How does a protein grip a row of beta strands where greasy and polar side chains sit side by side? It has to cover the leucine, isoleucine and phenylalanine without stranding the neighboring amides and charges away from water. That is the problem posed by this site on a hemagglutinin repeat-containing protein from Photorhabdus sp. CRI-LC, and the binder here is a nanobody.

Target sequence: MFDKSNTITLNAGHEIDVSQIKLAAQKNLTLIAGKGITARQTRLKGENIELLAREGDIRLPMGVEDSSHISASNNVQMFASNKLDLQGVLFDKANNITLNAGHEINADRVK

Starting nanobody: QVQLQESGGGLVQAGGSLRLSCAAAGRTDSIYFIGWFRQAPGKEREFVGTMSKLTGATYYADSVKGRFIISRDNAKNTVYLQMNSLKPEDTAVYYCAANTGPGFSDKSYNYWGQGTQVTVSS

Folding the sequences together gives this model.
Amino acid sequence: MFDKSNTITLNAGHEIDVSQIKLAAQKNLTLIAGKGITARQTRLKGENIELLAREGDIRLPMGVEDSSHISASNNVQMFASNKLDLQGVLFDKANNITLNAGHEINADRVK
Amino acid sequence: QVQLQESGGGLVQAGGSLRLSCAAAGRTDSIYFIGWFRQAPGKEREFVGTMSKLTGATYYADSVKGRFIISRDNAKNTVYLQMNSLKPEDTAVYYCAANTGPGFSDKSYNYWGQGTQVTVSS
Repeated sequence: MFDKSNTITLNAGHEIDVSQIKLAAQKNLTLIAGKGITARQTRLKGENIELLAREGDIRLPMGVEDSSHISASNNVQMFASNKLDLQGVLFDKANNITLNAGHEINADRVK
Repeated sequence: QVQLQESGGGLVQAGGSLRLSCAAAGRTDSIYFIGWFRQAPGKEREFVGTMSKLTGATYYADSVKGRFIISRDNAKNTVYLQMNSLKPEDTAVYYCAANTGPGFSDKSYNYWGQGTQVTVSS
């Protein structure tokens, strides 16, 4: 659990695979994976929120009764080399949301 | 539309250090990442490391992790590559490049500097 930190960075050489966690930074919240990122029913909060998947996908799948929530007071930036797959994701109060994928962006029931 | 200029290359003995600079000009608001690449003679260009313009977060190739540090000076629109504990195999032309999208791969770097030579003698 990474609460109340000014900046939180998760940097994995391969995969980031998280479920039902909350990450809140006062400033920047960054998830960097060498492969892909999967975040299920995960709550992310920060000033800027950045997800970077160098050789894979970013997936925020919808659960049966809940989905991922992203609350940024400034910008959200998601960059994947392959695909962004966002299911039921709720974006709150972001000034700008940049979704950038090398091959495909799927956004279903977002915001 | 984006112009990048590297400087700081040269000859250095093994175990030494060198700092490269990459000055960015033009439409720099379109840049998502400033990255460093290198190409040794007879080899393909390889990724060295990159920095997010939004957050300052950095990511490095395994071969340089712990030895190379990317930093920036926003007032000068300049990104630096501090290269420490240099080895002869670090000898290459070093390029800075700007990722303006789409995607987050080596092919997403659309603007390139002309390169600066780094030679590490044994």

Numbering is sequential along each chain, with no antibody scheme. Every structure and binding outcome here is computed, not measured.

Q: What does arginine in place of Phe104, in the nanobody's CDR3, do?

A: It is predicted to diminish binding sharply. Phe104 lies against target Leu52, Ala53, Arg54, Phe79 and Ala80. The mutant cannot be placed reliably, but a positive charge plausibly suits neither that greasy patch nor the target's own arginine.

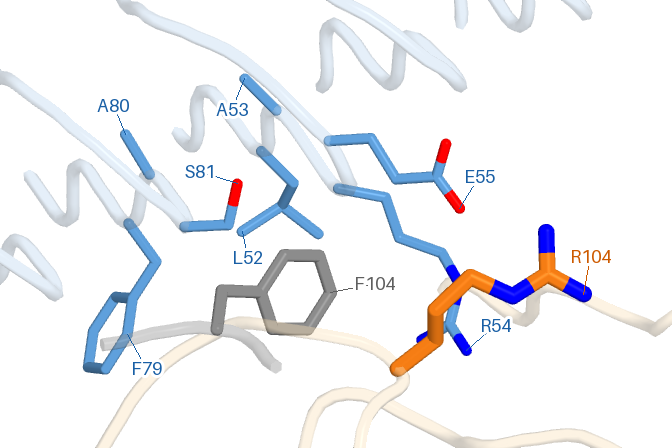
Arginine (orange) in place of Phe104 (gray), laid onto the earlier pose, with target residues including Leu52, Arg54 and Phe79 in blue. Only one of the repeated predictions is pictured each time, with dashes for its possible hydrogen bonds; the text follows the consensus of the predictions, so the two can differ.

Q: How does leucine in place of Tyr32, in CDR1, fare?

A: It ranks far lower, with no dependable pose. Tyr32 rests on target Phe79 and Thr98, and a shorter, branched side chain may be a poor stand-in for its flat ring.

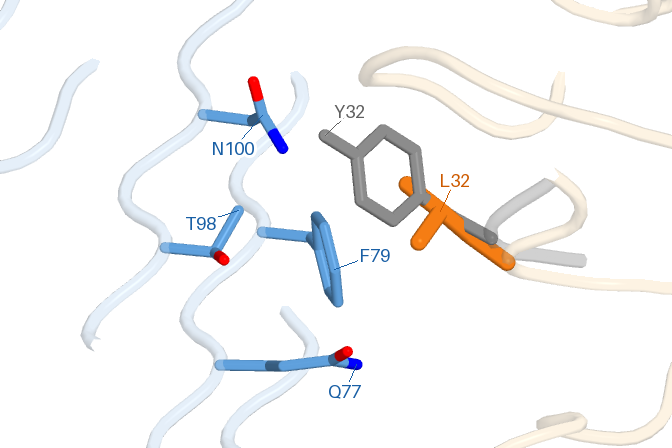
Leucine in place of Tyr32, near target Phe79 and Thr98.

Q: What about valine in place of Thr55, in CDR2?

A: Computed binding goes down. Thr55 hydrogen-bonds to target Glu50 and has a backbone hydrogen bond with Asn28. Valine, similar in shape but lacking the hydroxyl, touches target Asn28 and Asn48 and makes neither bond, which probably explains the drop.

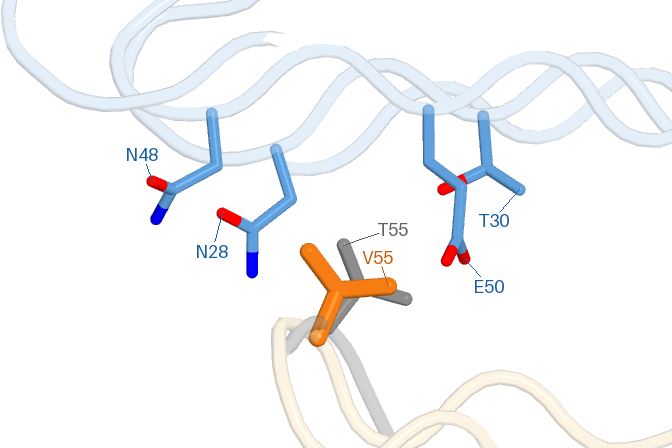
Valine in place of Thr55, near target Asn28 and Glu50.

Q: And isoleucine in place of Phe33 (CDR1), with glutamine in place of Asp106 (CDR3)?

A: The pair is predicted to be very damaging. It removes a ring that covers target Leu52 and Phe79, and a charge that forms a salt bridge with target Arg54. No trustworthy complex emerges, and either substitution could be responsible.

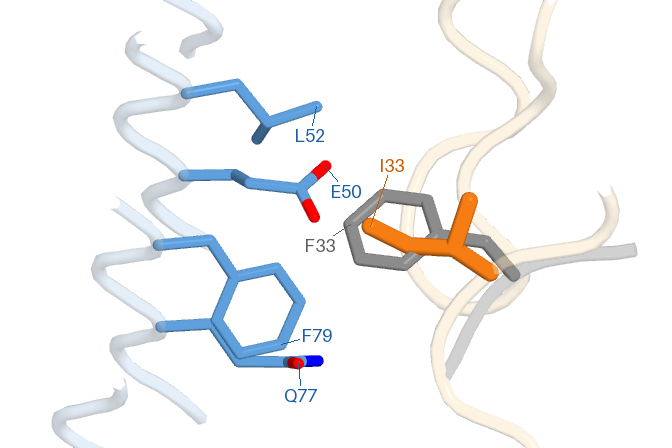
Isoleucine in place of Phe33, near target Leu52 and Phe79.

Q: What happens with methionine in place of Tyr32?

A: This is expected to reduce affinity greatly. The mutant's placement is uncertain, but even a long, flexible hydrophobic chain seems unable to replace the ring against target Phe79.

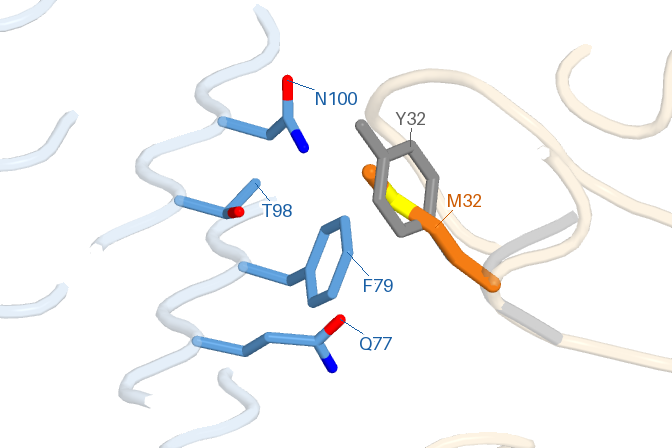
Methionine in place of Tyr32, near target Phe79 and Thr98.

Q: How about two CDR2 substitutions, threonine in place of Ser52 and arginine in place of Tyr59?

A: The mutant ranks much lower. Ser52 hydrogen-bonds to target Glu50, while Tyr59 leans on target Ile32 and Arg54. An added methyl might crowd the first site, or like charges might repel at the second; without a reliable pose, both remain guesses.

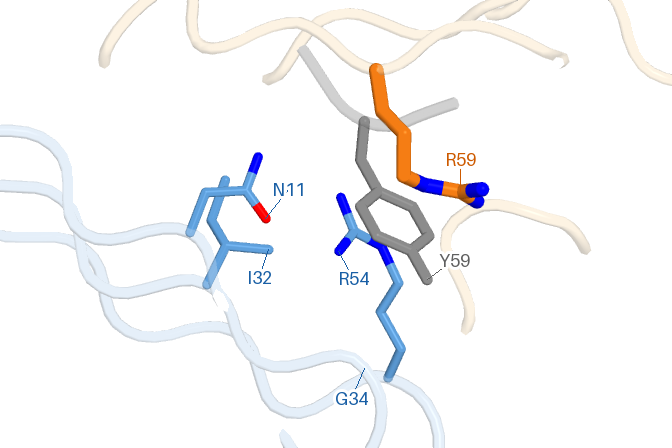
Arginine in place of Tyr59, near target Ile32 and Arg54.

Q: What does serine in place of Tyr32 do?

A: Computed binding falls steeply, and the pose is unresolved. Serine keeps a hydroxyl but presumably cannot fill the space against target Phe79 and Thr98.

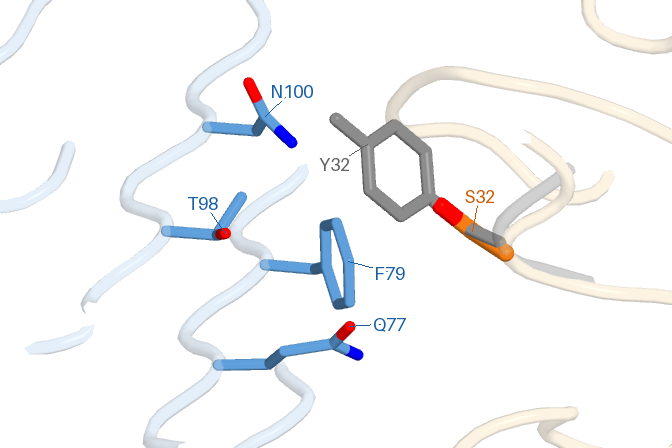
Serine in place of Tyr32, near target Phe79 and Thr98.

Q: What comes of isoleucine in place of Leu54 (CDR2), with glutamate in place of Asp106?

A: Together they are predicted to diminish binding. Isoleucine keeps leucine's contacts with target Asn48, Asn75 and Gln77, but the longer glutamate loses the salt bridge to target Arg54. Binder Phe47, Tyr59 and Phe104 also lose some packing. The contacts cast more suspicion on glutamate, though neither substitution is tested alone.

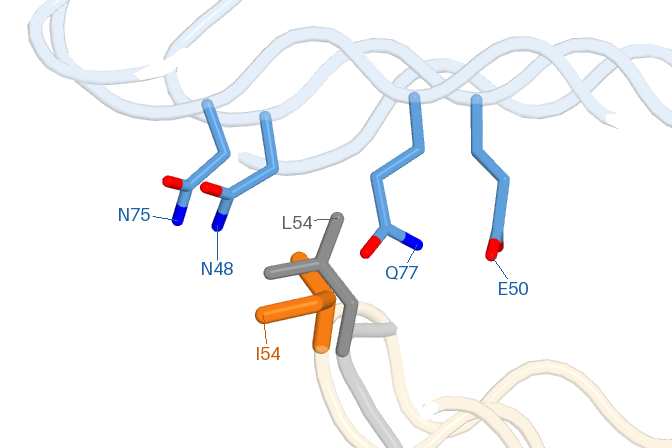
Isoleucine in place of Leu54, near target Asn48, Asn75 and Gln77.

Q: How does leucine in place of Phe104 fare?

A: It is predicted to boost binding, and this mutant replaces the starting design as the current lead. Leucine keeps target Leu52 and Phe79 but gives up Ala53, Arg54 and Ala80. Binder Tyr59 now reaches target Leu52, while framework Phe47 leaves target Arg54. A smaller hydrophobic group may let the loops settle better, although the contacts alone do not explain the gain.

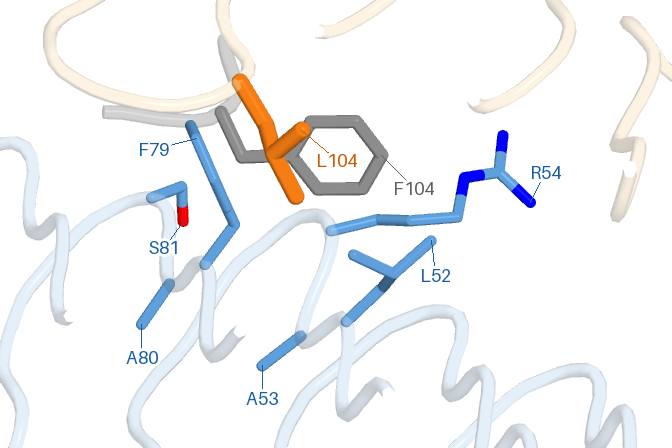
Leucine in place of Phe104, near target Leu52 and Phe79.

Q: What about glycine in place of Tyr32, with histidine in place of Tyr59?

A: This mutant ranks far below the current lead and has no credible pose. Glycine leaves no side chain for target Phe79 and Thr98, and histidine offers target Ile32, Leu52 and Arg54 a smaller, more polar ring. Their effects cannot be separated.

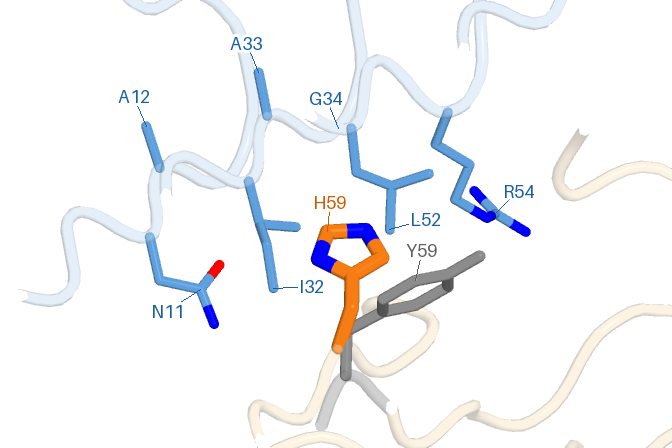
Histidine in place of Tyr59, near target Ile32, Leu52 and Arg54.

Q: And glycine in place of Tyr59, by itself?

A: It is expected to reduce affinity severely. Where the ring spans target Ile32, Leu52 and Arg54, glycine only grazes Asn11 and Ile32. Binder Phe47 returns to target Arg54, and binder Thr58 gains a backbone hydrogen bond with target Asn11, but these apparently cannot make up for the ring.

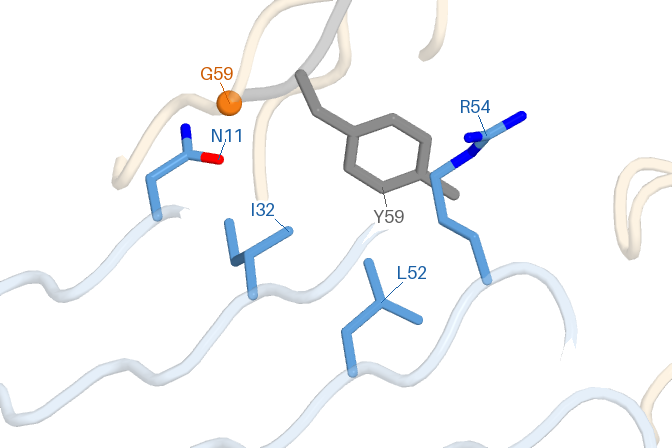
Glycine in place of Tyr59, near target Asn11, Ile32, Leu52 and Arg54.

Q: What happens with arginine in place of Tyr32 and leucine in place of Phe33?

A: Computed binding drops a long way, leaving no dependable model of the complex. Both CDR1 rings that meet target Phe79 disappear at once, a plausible cause, though neither can be singled out.

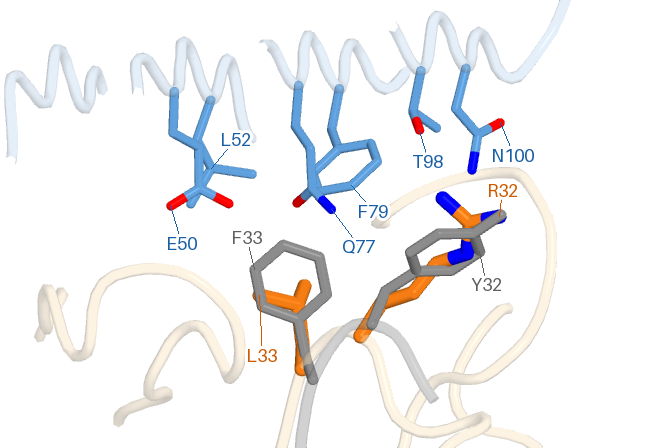
Arginine in place of Tyr32 and leucine in place of Phe33, near target Leu52, Phe79 and Thr98.

Q: What does tryptophan in place of Tyr59 do?

A: It is predicted to be tolerated, ranking about the same, so the current lead keeps tyrosine. The indole covers the same target residues, Ile32, Leu52 and Arg54, suggesting that a broad aromatic face matters more than tyrosine's hydroxyl.

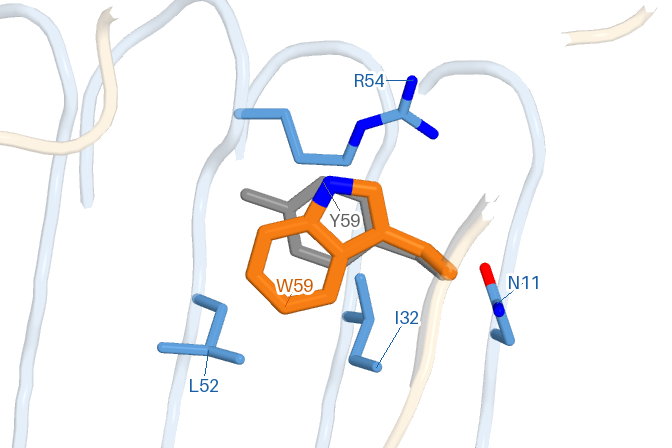
Tryptophan in place of Tyr59, near target Ile32, Leu52 and Arg54.

Q: How about tyrosine in place of Leu54, with arginine in place of Gly103 (CDR3)?

A: The combination is predicted to be highly damaging. Leu54 sits against target Asn48, Asn75 and Gln77, and Gly103 hydrogen-bonds through its backbone to target Asn100. Extra bulk could disrupt either spot, but the mutant's pose is too uncertain to tell.

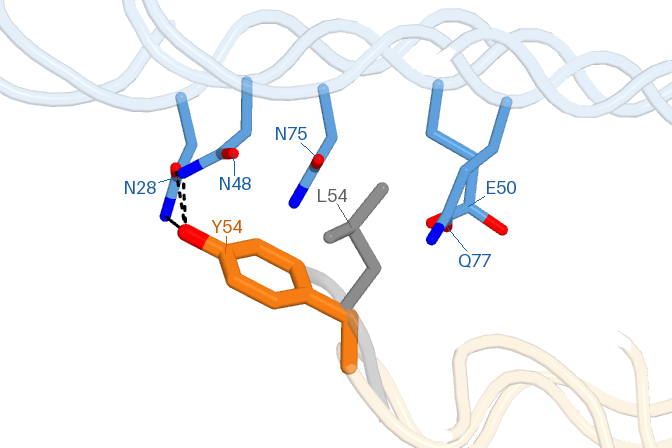
Tyrosine in place of Leu54, near target Asn48, Asn75 and Gln77.

Q: What comes of threonine in place of Ala57 (CDR2), with tryptophan in place of Tyr59?

A: This mutant ranks higher, and both substitutions enter the current lead. Alanine simply touches target Thr30, whereas threonine hydrogen-bonds to Thr30 and Glu50 and also reaches Ile32. Tryptophan keeps tyrosine's partners. Since tryptophan alone makes little difference, threonine probably supplies the gain, though the two may cooperate.

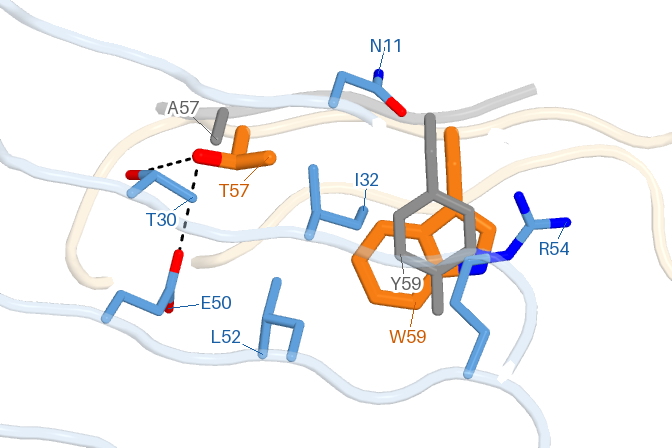
Threonine in place of Ala57 and tryptophan in place of Tyr59, near target Thr30, Ile32 and Glu50.

Q: And tyrosine in place of Phe33, with lysine in place of Thr57?

A: Computed binding goes down sharply, with no reliable placement. Tyrosine brings a hydroxyl toward greasy target Leu52 and Phe79, while lysine removes the short hydroxyl-bearing side chain that bonds to target Thr30 and Glu50. Either could be costly.

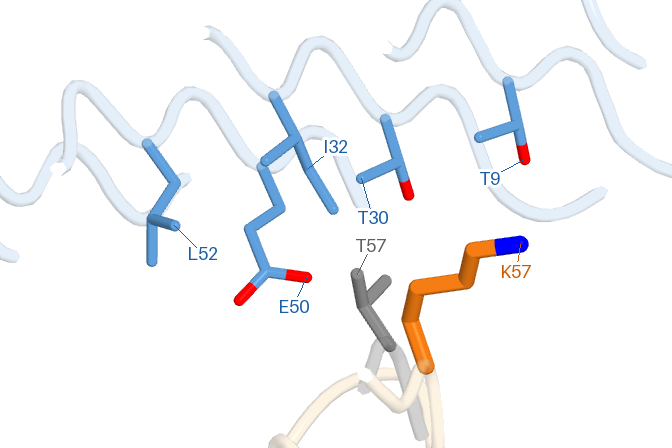
Lysine in place of Thr57, near target Thr30 and Glu50.

Q: How does leucine in place of Asn99, in CDR3, fare?

A: It is expected to enhance affinity, and it joins the current lead. Asn99 has no lasting contact with the target, and leucine only brushes target Phe79. However, binder Gly101 gains a backbone hydrogen bond to target Asn100, so the benefit may come indirectly, through the loop's shape.

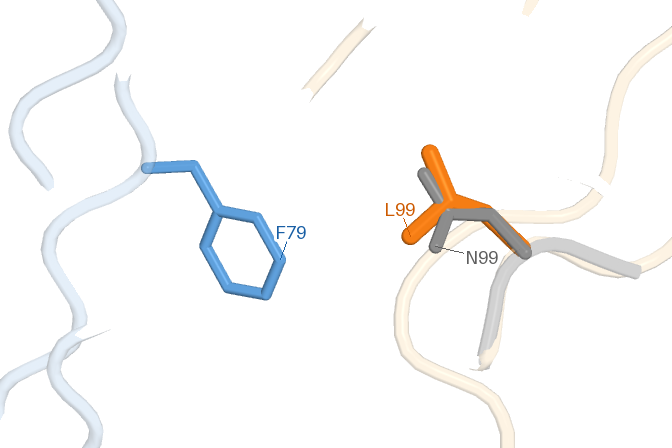
Leucine in place of Asn99, near target Phe79.

Q: What does asparagine in place of Ser52 do?

A: The mutant ranks lower and is not kept. Asparagine retains the hydrogen bond to target Glu50 and adds one to Gln77, and binder Thr57 now rests against Glu50. Yet Thr57 loses its bond to target Thr30, binder Phe33 leaves target Leu52, and binder Leu54 leaves target Asn48. The larger side chain seems to unsettle its neighbors.

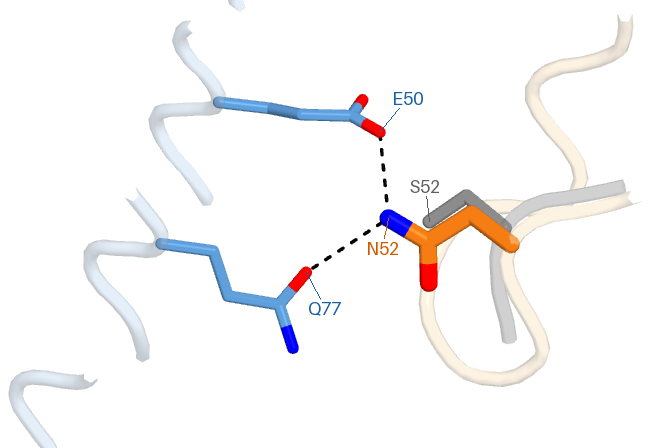
Asparagine in place of Ser52, near target Glu50 and Gln77.

The best design overall carries threonine in place of Ala57, tryptophan in place of Tyr59, and leucine in place of both Asn99 and Phe104. It ranks far higher than the start, and its interface is predicted with confidence.

Final sequence: QVQLQESGGGLVQAGGSLRLSCAAAGRTDSIYFIGWFRQAPGKEREFVGTMSKLTGTTWYADSVKGRFIISRDNAKNTVYLQMNSLKPEDTAVYYCAALTGPGLSDKSYNYWGQGTQVTVSS

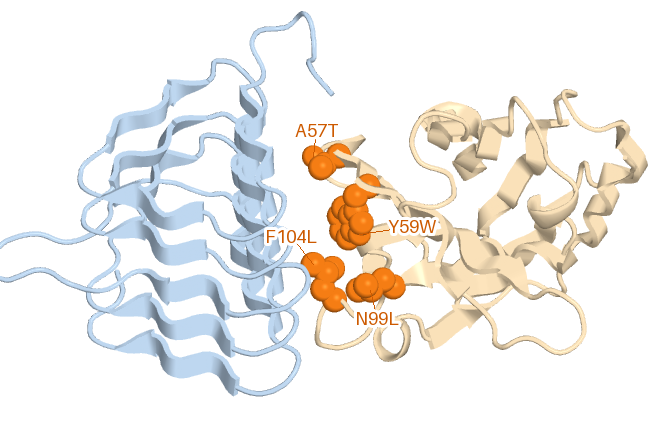
The final complex, with the target pale blue, the binder pale orange and side chains that differ from the start as orange spheres.

So what does this target want? Over its hydrophobic Ile32, Leu52 and Phe79, the predictions favor binder rings: Tyr32, Phe33 (only ever changed alongside another residue), and tyrosine or tryptophan at 59. In CDR3 they prefer leucine at 99 and 104, with the backbones of Gly101 and Gly103 bonding to target Asn100. Around target Glu50, they favor small hydroxyl side chains at binder positions 52, 55 and 57, with Leu54 lying across the nearby amides.

The predictions argue against trading the ring at binder position 32 for leucine, methionine or serine, stripping the side chain from 59, putting arginine at 104 or removing the hydroxyl at 55. As asparagine at 52 suggests, they can also disfavor an extra hydrogen bond that comes at the expense of the surrounding fit.